# Nanobody swaps against a STAS/SEC14 domain-containing protein

The target was a STAS/SEC14 domain-containing protein from unclassified Betaproteobacteria.

Target sequence: MSSAYDLVVEDGFIRVIYRGPQDFETTNNSIADAARLAKQAGVTSVLFDFTFADPKGYFAETVRHAERASALGMPLEFRIAFYSPSQFDAVDFMETVARNRGYTARAFSREEDAVKWLTGPA

Starting nanobody, numbered sequentially: EVQLVESGGGLVQPGGSLRLSCVGSGRISDINNAGWYRQAPGQEPEFLARIFDSGRTIYADSVKGRFTISRDLAKSTVYLQMDYLKPEDTAVYYCNAYDKRSGREAWGQGTQVTVSS

Computed backbone of the complex, before any changes:
């Protein structure tokens, strides 16, 4: 399968499920789409799920090069979880870059921990 | 090399039920993070359901209440129980699973489900 993502509305957050190899266009679109759907659903939490994808640093570079949060389409009040069961180093790097840009962000190697953090108190 | 094999598709009347199976072999001996998708001709693949290592499940809104994902870890099998089938459910159904040894996804070749009106 080519580069793709799926959006799922869960209780209290949006899940973005990546599939296949990633690129800058898909990454940029996924961030904007997640924020749009989150606003429609009345939530401010997003889980970026890399179980089925190799992130290759595209996400971190997209966030790093954005002038500000509004250029990404995702406001700074959002809580952001990054999850990968096998590539924790990659999602840990995404956390670092996102936090340097002002986001409330955390990386996880276990799905249940990510969900608890997103749906629990700040 | 890991392989996923879907089965259980076929022709069913509206309102009927089918149970799809997805059997993993090789490196995917532990199907504990798996999902189901479908694709109708000329359309993009549609996410349906996923089961996580913890046993937690999620569903697309379009199938909530009608479809149930489950698994039998001893048989390396994930299931999709489809109830109250509609002509709109006609598609090729695919499973995917996470191969924890390689850290990569695996996909089956699909099984056809046809709901005749």
């Amino acid at each position: 399968m080519s580069s793709a993502y799926d959006l799922v509305v869960e209780d209290g957050f949006i899940r973005v499920i990546y599939r296949g190899p990633q690129d800058f266009e898909t990454t940029n679109n996924s961030i904007a789409d997640a924020a749009r759907l989150a606003k429609q659903a009345g939530v401010t939490s997003v889980l970026f799920d890399f179980t089925f994808a190799d992130p290759k640093g595209y996400f971190a570079e997209t966030v790093r090069h954005a002038e500000r949060a509004s250029a990404l389409g995702m406001p700074l009040e959002f809580r952001i979880a990054f999850y990968s069961p096998s590539q924790f180093d990659a999602v840990d790097f995404m956390e670092t870059v996102a936090r340097n840009r002002g986001y409330t962000a955390r990386a996880f190697s276990r799905e249940e921990d990510a969900v608890k953090w997103l749906t629990g108190p700040a | 090399e890991v392989q996923l094999v879907e089965s259980g598709g076929g022709l069913v009347q509206p309102g009927g039920s089918l149970r799809l199976s997805c059997v993993g072999s090789g490196r995917i001996s532990d199907i504990n993070n798996a999902g189901w998708y479908r694709q109708a001709p000329g359309q993009e693949p549609e996410f349906l359901a996923r089961i996580f290592d913890s046993g937690r499940t999620i569903y697309a809104d379009s199938v909530k209440g009608r479809f149930t994902i489950s698994r039998d870890l001893a048989k390396s099998t994930v299931y999709l129980q489809m109830d109250y089938l509609k002509p709109e459910d006609t598609a090729v159904y695919y499973c995917n699973a996470y191969d924890k040894r390689s850290g990569r996804e695996a996909w089956g070749q699909g099984t056809q489900v046809t709901v005749s009106s």

Nothing was measured: all structures and binding effects here are model predictions.

## 1. N33V

Computed binding fell sharply with N33V. In CDR1, N33 had rested against target loop residue T51. Valine replaced its polar amide with a branched hydrocarbon, but no reliable pose emerged to explain the loss. The starting design remained the template.

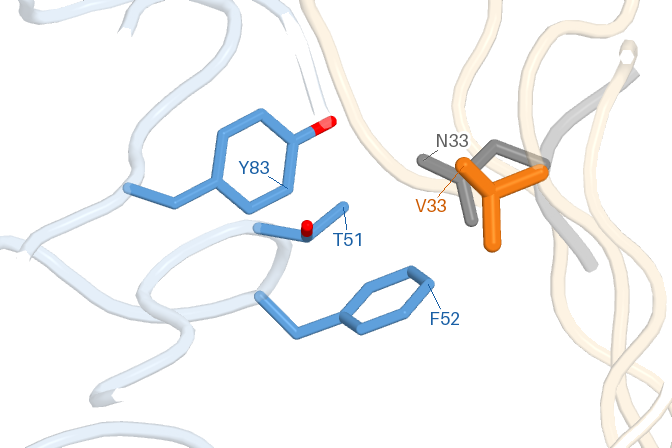
N33V near target T51, F52 and Y83, with the old side chain gray, the new one orange and target residues blue. Here and below, any dashes link polar atoms that lie close in one sampled model; the discussion ignores those that don't recur across predictions.

## 2. R56Q

R56Q sent computed binding far down. This CDR2 arginine had formed salt bridges with target E10 and E111, despite lying near the target's positive R15. Neutral glutamine cannot form salt bridges, which may explain why the variant found no convincing placement.

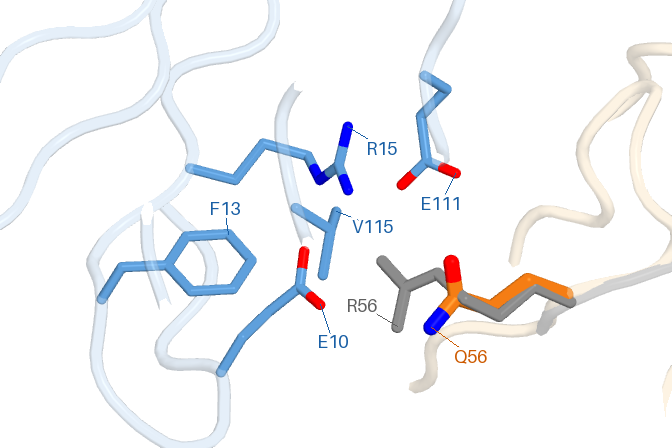
R56Q, laid onto the template's pose, with target E10, R15 and E111.

## 3. F52K/N96Y

Together, F52K and N96Y lowered computed binding steeply. The binder's F52, in CDR2, had packed against target R15 and E111, and its N96, in CDR3, against the target's own F52. Losing a flat ring or crowding position 96 could each have hurt, but the pose was too uncertain to tell.

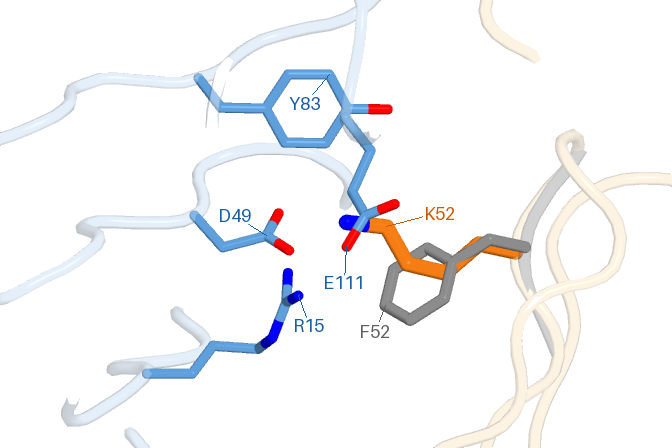
F52K, superimposed on the template's pose, with target R15, D49, Y83 and E111.

## 4. Y98D

A large drop in computed binding followed Y98D. In CDR3, Y98 had lain against target loop residues T51, P85 and S86, hydrogen-bonding to S86. No dependable pose remained, plausibly because a short, charged aspartate could not replace the ring's packing.

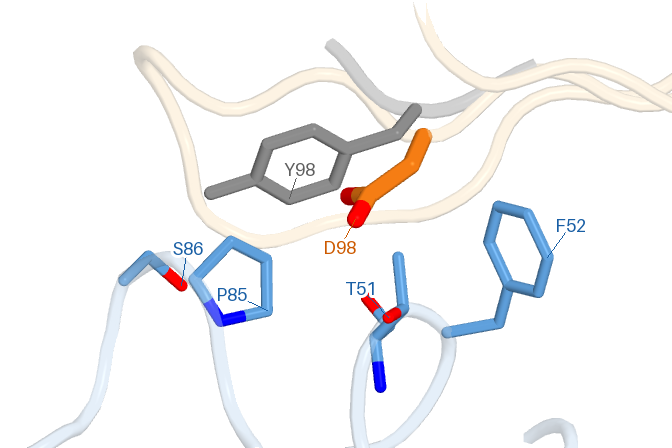
Y98D, laid onto the template's pose, with target T51, F52, P85 and S86.

## 5. N33G

With N33G, computed binding went down markedly. Glycine removed the side chain that had met target T51 and may have loosened CDR1, though the model could not place the variant with confidence.

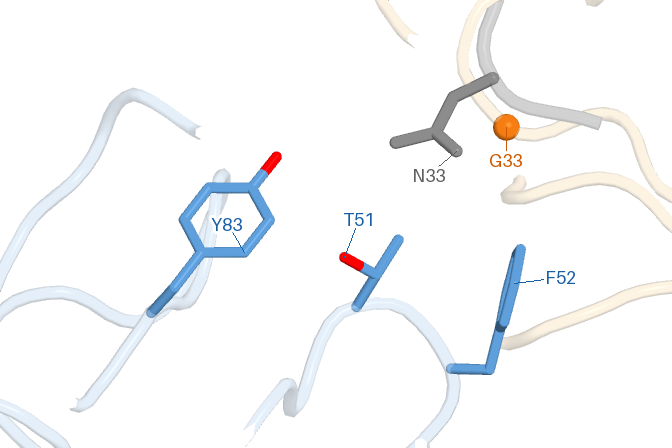
N33G, overlaid on the template's pose, with target T51, F52 and Y83.

## 6. N33L/A97Y

Computed binding dropped heavily for N33L/A97Y. Leucine replaced the amide beside target T51, while tyrosine added bulk in CDR3, where A97 had only grazed target F52. Without a trustworthy pose, neither swap could be singled out.

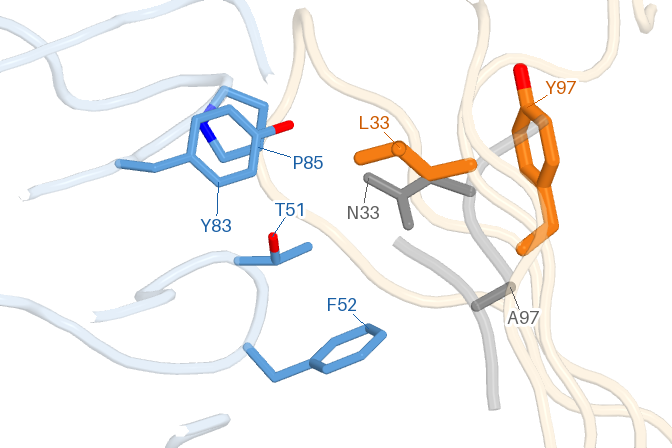
N33L and A97Y with target T51, F52, Y83 and P85.

## 7. F52K/Y98H

F52K/Y98H brought computed binding well down. The pair removed the binder's ring against target R15 and E111 and shrank the one against target T51, P85 and S86. The pose was unresolved. Lysine might have been repelled by R15, but F52K was never tried alone.

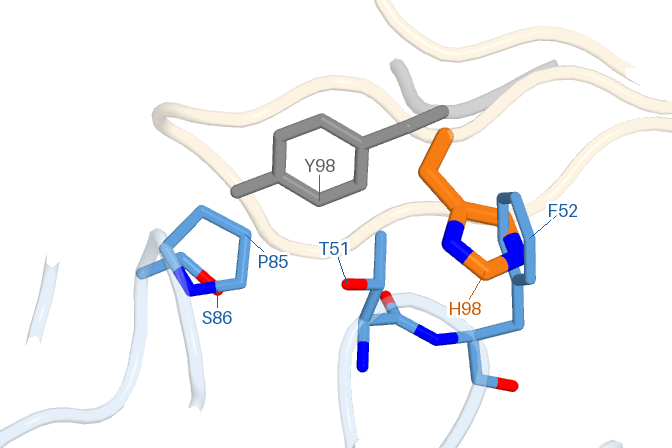
Y98H, laid onto the template's pose, with target T51, F52, P85 and S86.

## 8. S54N

S54N cut computed binding substantially. In CDR2, S54 had only brushed target helix residues E111 and E112. So slight a contact did not explain why asparagine left no credible pose.

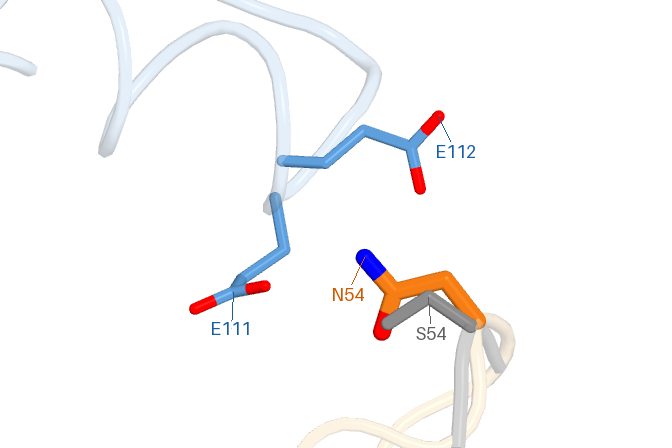
S54N, superimposed on the template's pose, with target E111 and E112.

## 9. N33V/E105K

Computed binding was far lower with N33V/E105K. The binder's N33 had touched target T51, and E105, in CDR3, had leaned on target F52. No clear pose survived. Since N33V alone had already caused a large drop, this trial said little about reversing the charge at 105.

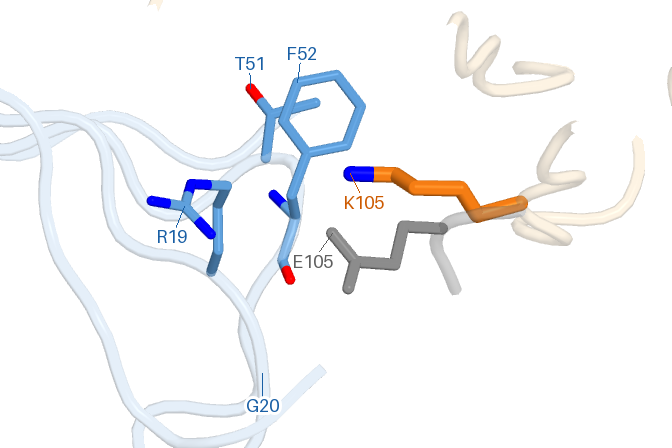
E105K, laid onto the template's pose, with target R19, G20, T51 and F52.

## 10. R56W

Under R56W, computed binding plunged. Tryptophan offered a broad ring but no charge to pair with target E10 and E111, and its placement was uncertain. Together with R56Q, this suggested that arginine's salt bridges outweighed any repulsion from target R15.

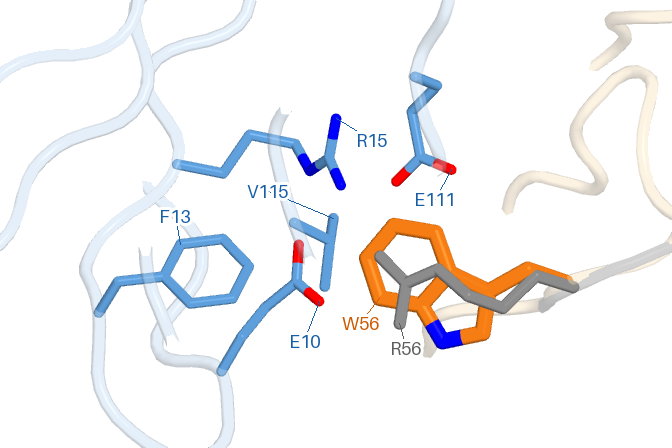
R56W, overlaid on the template's pose, with target E10, R15 and E111.

## 11. R50L

R50L also took computed binding a long way down. Although close to target R15, this CDR2 arginine had made a salt bridge with target D49, hydrogen-bonded to T51 and packed against the target's F52. Leucine can make neither polar interaction, a likely reason the pose became unreliable. The template was still the starting design.

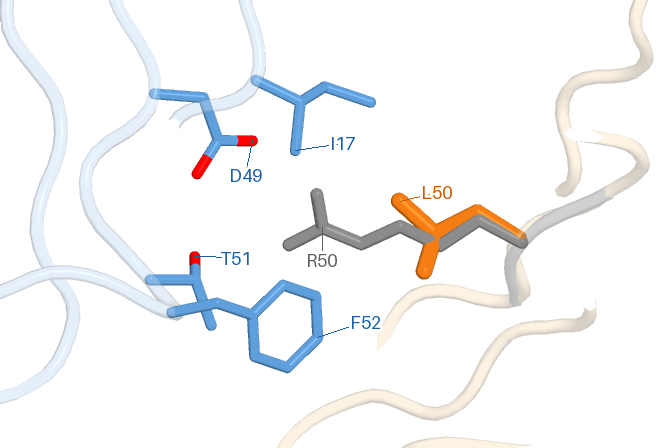
R50L, laid onto the template's pose, with target I17, D49, T51 and F52.

## 12. S54Y/G103R

Computed binding went up with S54Y/G103R. Where serine had hardly reached the target helix, Y54 packed against E111 and E112 and hydrogen-bonded to E111. In CDR3, G103 had skimmed target S86, whereas R103 hydrogen-bonded to its backbone. Both longer side chains seemed to bridge gaps, so either could have contributed. This variant became the template.

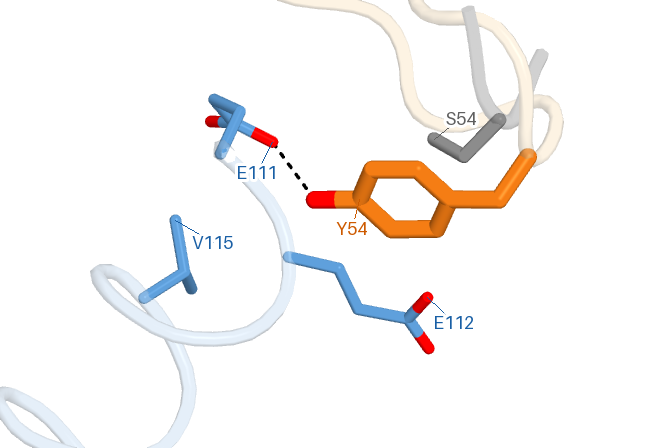
S54Y with target E111, E112 and V115.

## 13. N33I/Y98H

N33I/Y98H raised computed binding. In the new template, N33 had only faint contact with target T51, F52 and Y83, but I33 packed against T51, F52 and P85. At binder position 98, tyrosine had covered target T51, P85 and S86, while histidine settled on F52 and P85. The framework also gained backbone hydrogen bonds, from P45 to target R19 and from F47 to target D6.

The smaller ring may have made room for isoleucine. Valine and leucine at 33, and H98 itself, had appeared in much weaker predicted binders, so the partner swap or the changed template probably mattered. Both swaps were carried forward.

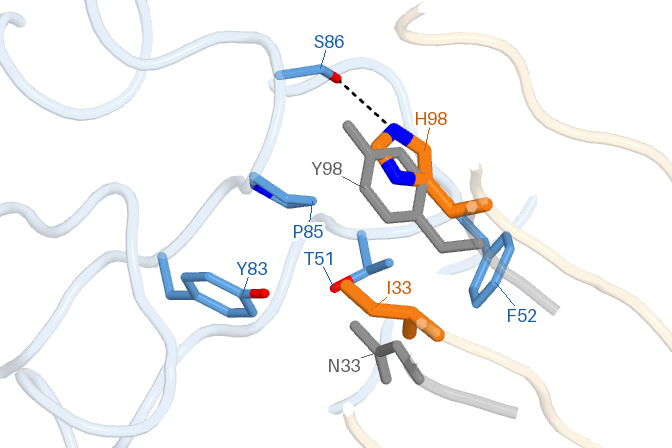
Y98H and N33I with target T51, F52, Y83, P85 and S86.

## 14. R101S

R101S left computed binding about level. Neither arginine nor serine at this CDR3 position kept steady contact with the target. A hydrogen bond appeared elsewhere, between binder E44 and target S2, without evident benefit. The template kept R101.

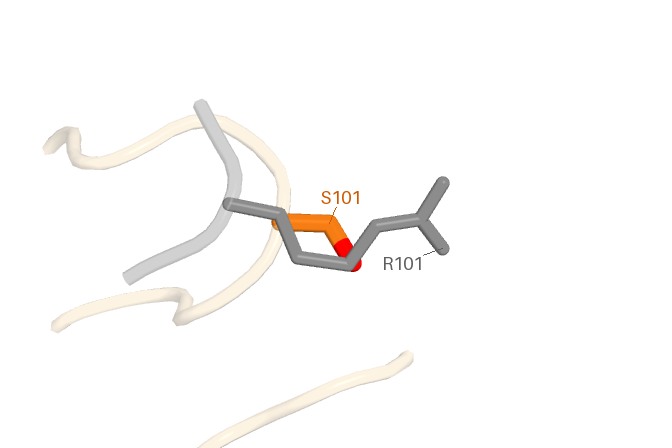
R101S, with no target residue close enough to draw.

## 15. K100N

With K100N, computed binding rose. Neither lysine nor asparagine at this CDR3 position touched the target consistently, so the contacts did not explain the gain. An effect of charge or loop shape was possible. N100 joined the template.

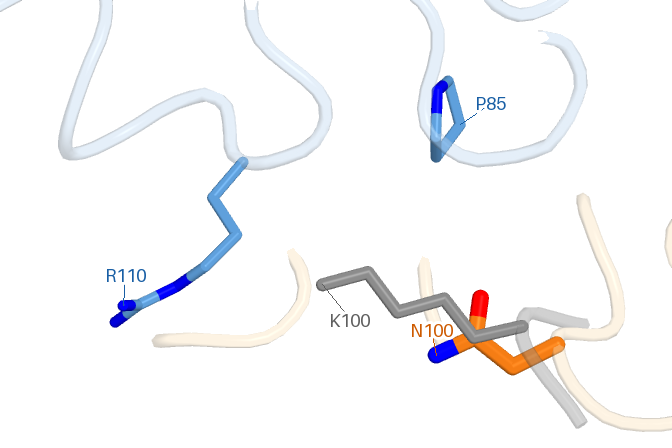
K100N with target P85 and R110.

## 16. E105I

Computed binding went down steeply after E105I. Glutamate had packed against target F52, and isoleucine met target I17, T51 and F52, but in a different binding pose. The added hydrophobic contact may have come at the expense of the earlier arrangement. The template kept E105.

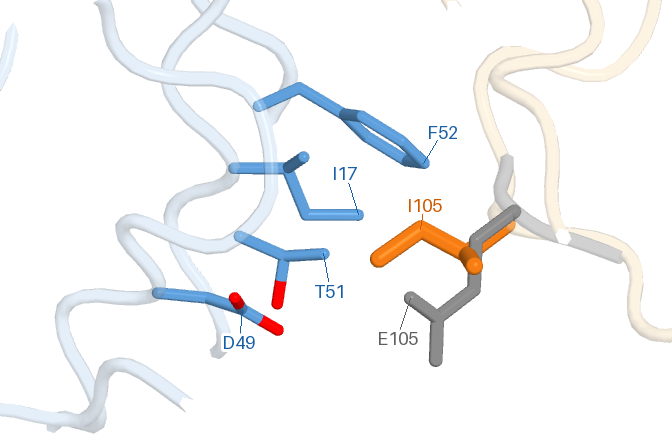
E105I with target I17, D49, T51 and F52, the old binder laid onto the new pose.

## The final design

The best design came from trial 15 and carried N33I/S54Y/Y98H/K100N/G103R. Its computed binding was far above the start's, with moderate confidence in the modelled interface.

Final sequence: EVQLVESGGGLVQPGGSLRLSCVGSGRISDINIAGWYRQAPGQEPEFLARIFDYGRTIYADSVKGRFTISRDLAKSTVYLQMDYLKPEDTAVYYCNAHDNRSRREAWGQGTQVTVSS

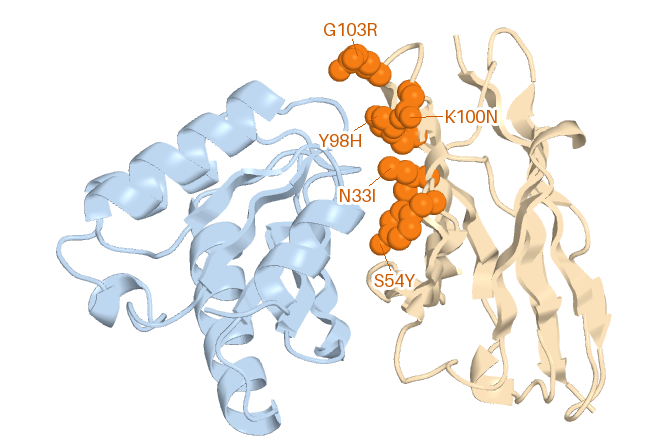
The final complex, with the target pale blue, the binder pale orange and side chains that differ from the start as orange spheres.

## What this target wants

The predictions favor arginines at binder positions 50 and 56, the first paired with target D49 and the second with target E10 and E111. Nearby, they favor rings: binder F52 against target R15 and E111, and Y54 against the target's helical E111 and E112. Y54 arrived together with R103, whose hydrogen bond was not among the final contacts.

On the target loops bearing T51, F52, P85 and S86, the predictions favor close packing by I33 and H98 as a pair, with binder N96 and E105 against target F52. They also prefer asparagine to lysine at 100, for unclear reasons. Framework residues Y37, P45, F47 and W107 covered target strand residues D6, V8, I17 and R19, and I58 in CDR2 met target R15, but none of these binder positions was varied.

The predictions argue against removing either arginine's charge, and against aspartate at 98, asparagine at 54, isoleucine at 105, or valine or glycine at 33 in the starting design. Lysine at 52 remains suspect, though it was only tried in pairs. Extra hydrophobic contact alone did not ensure better computed binding: the gains came with the main contacts preserved.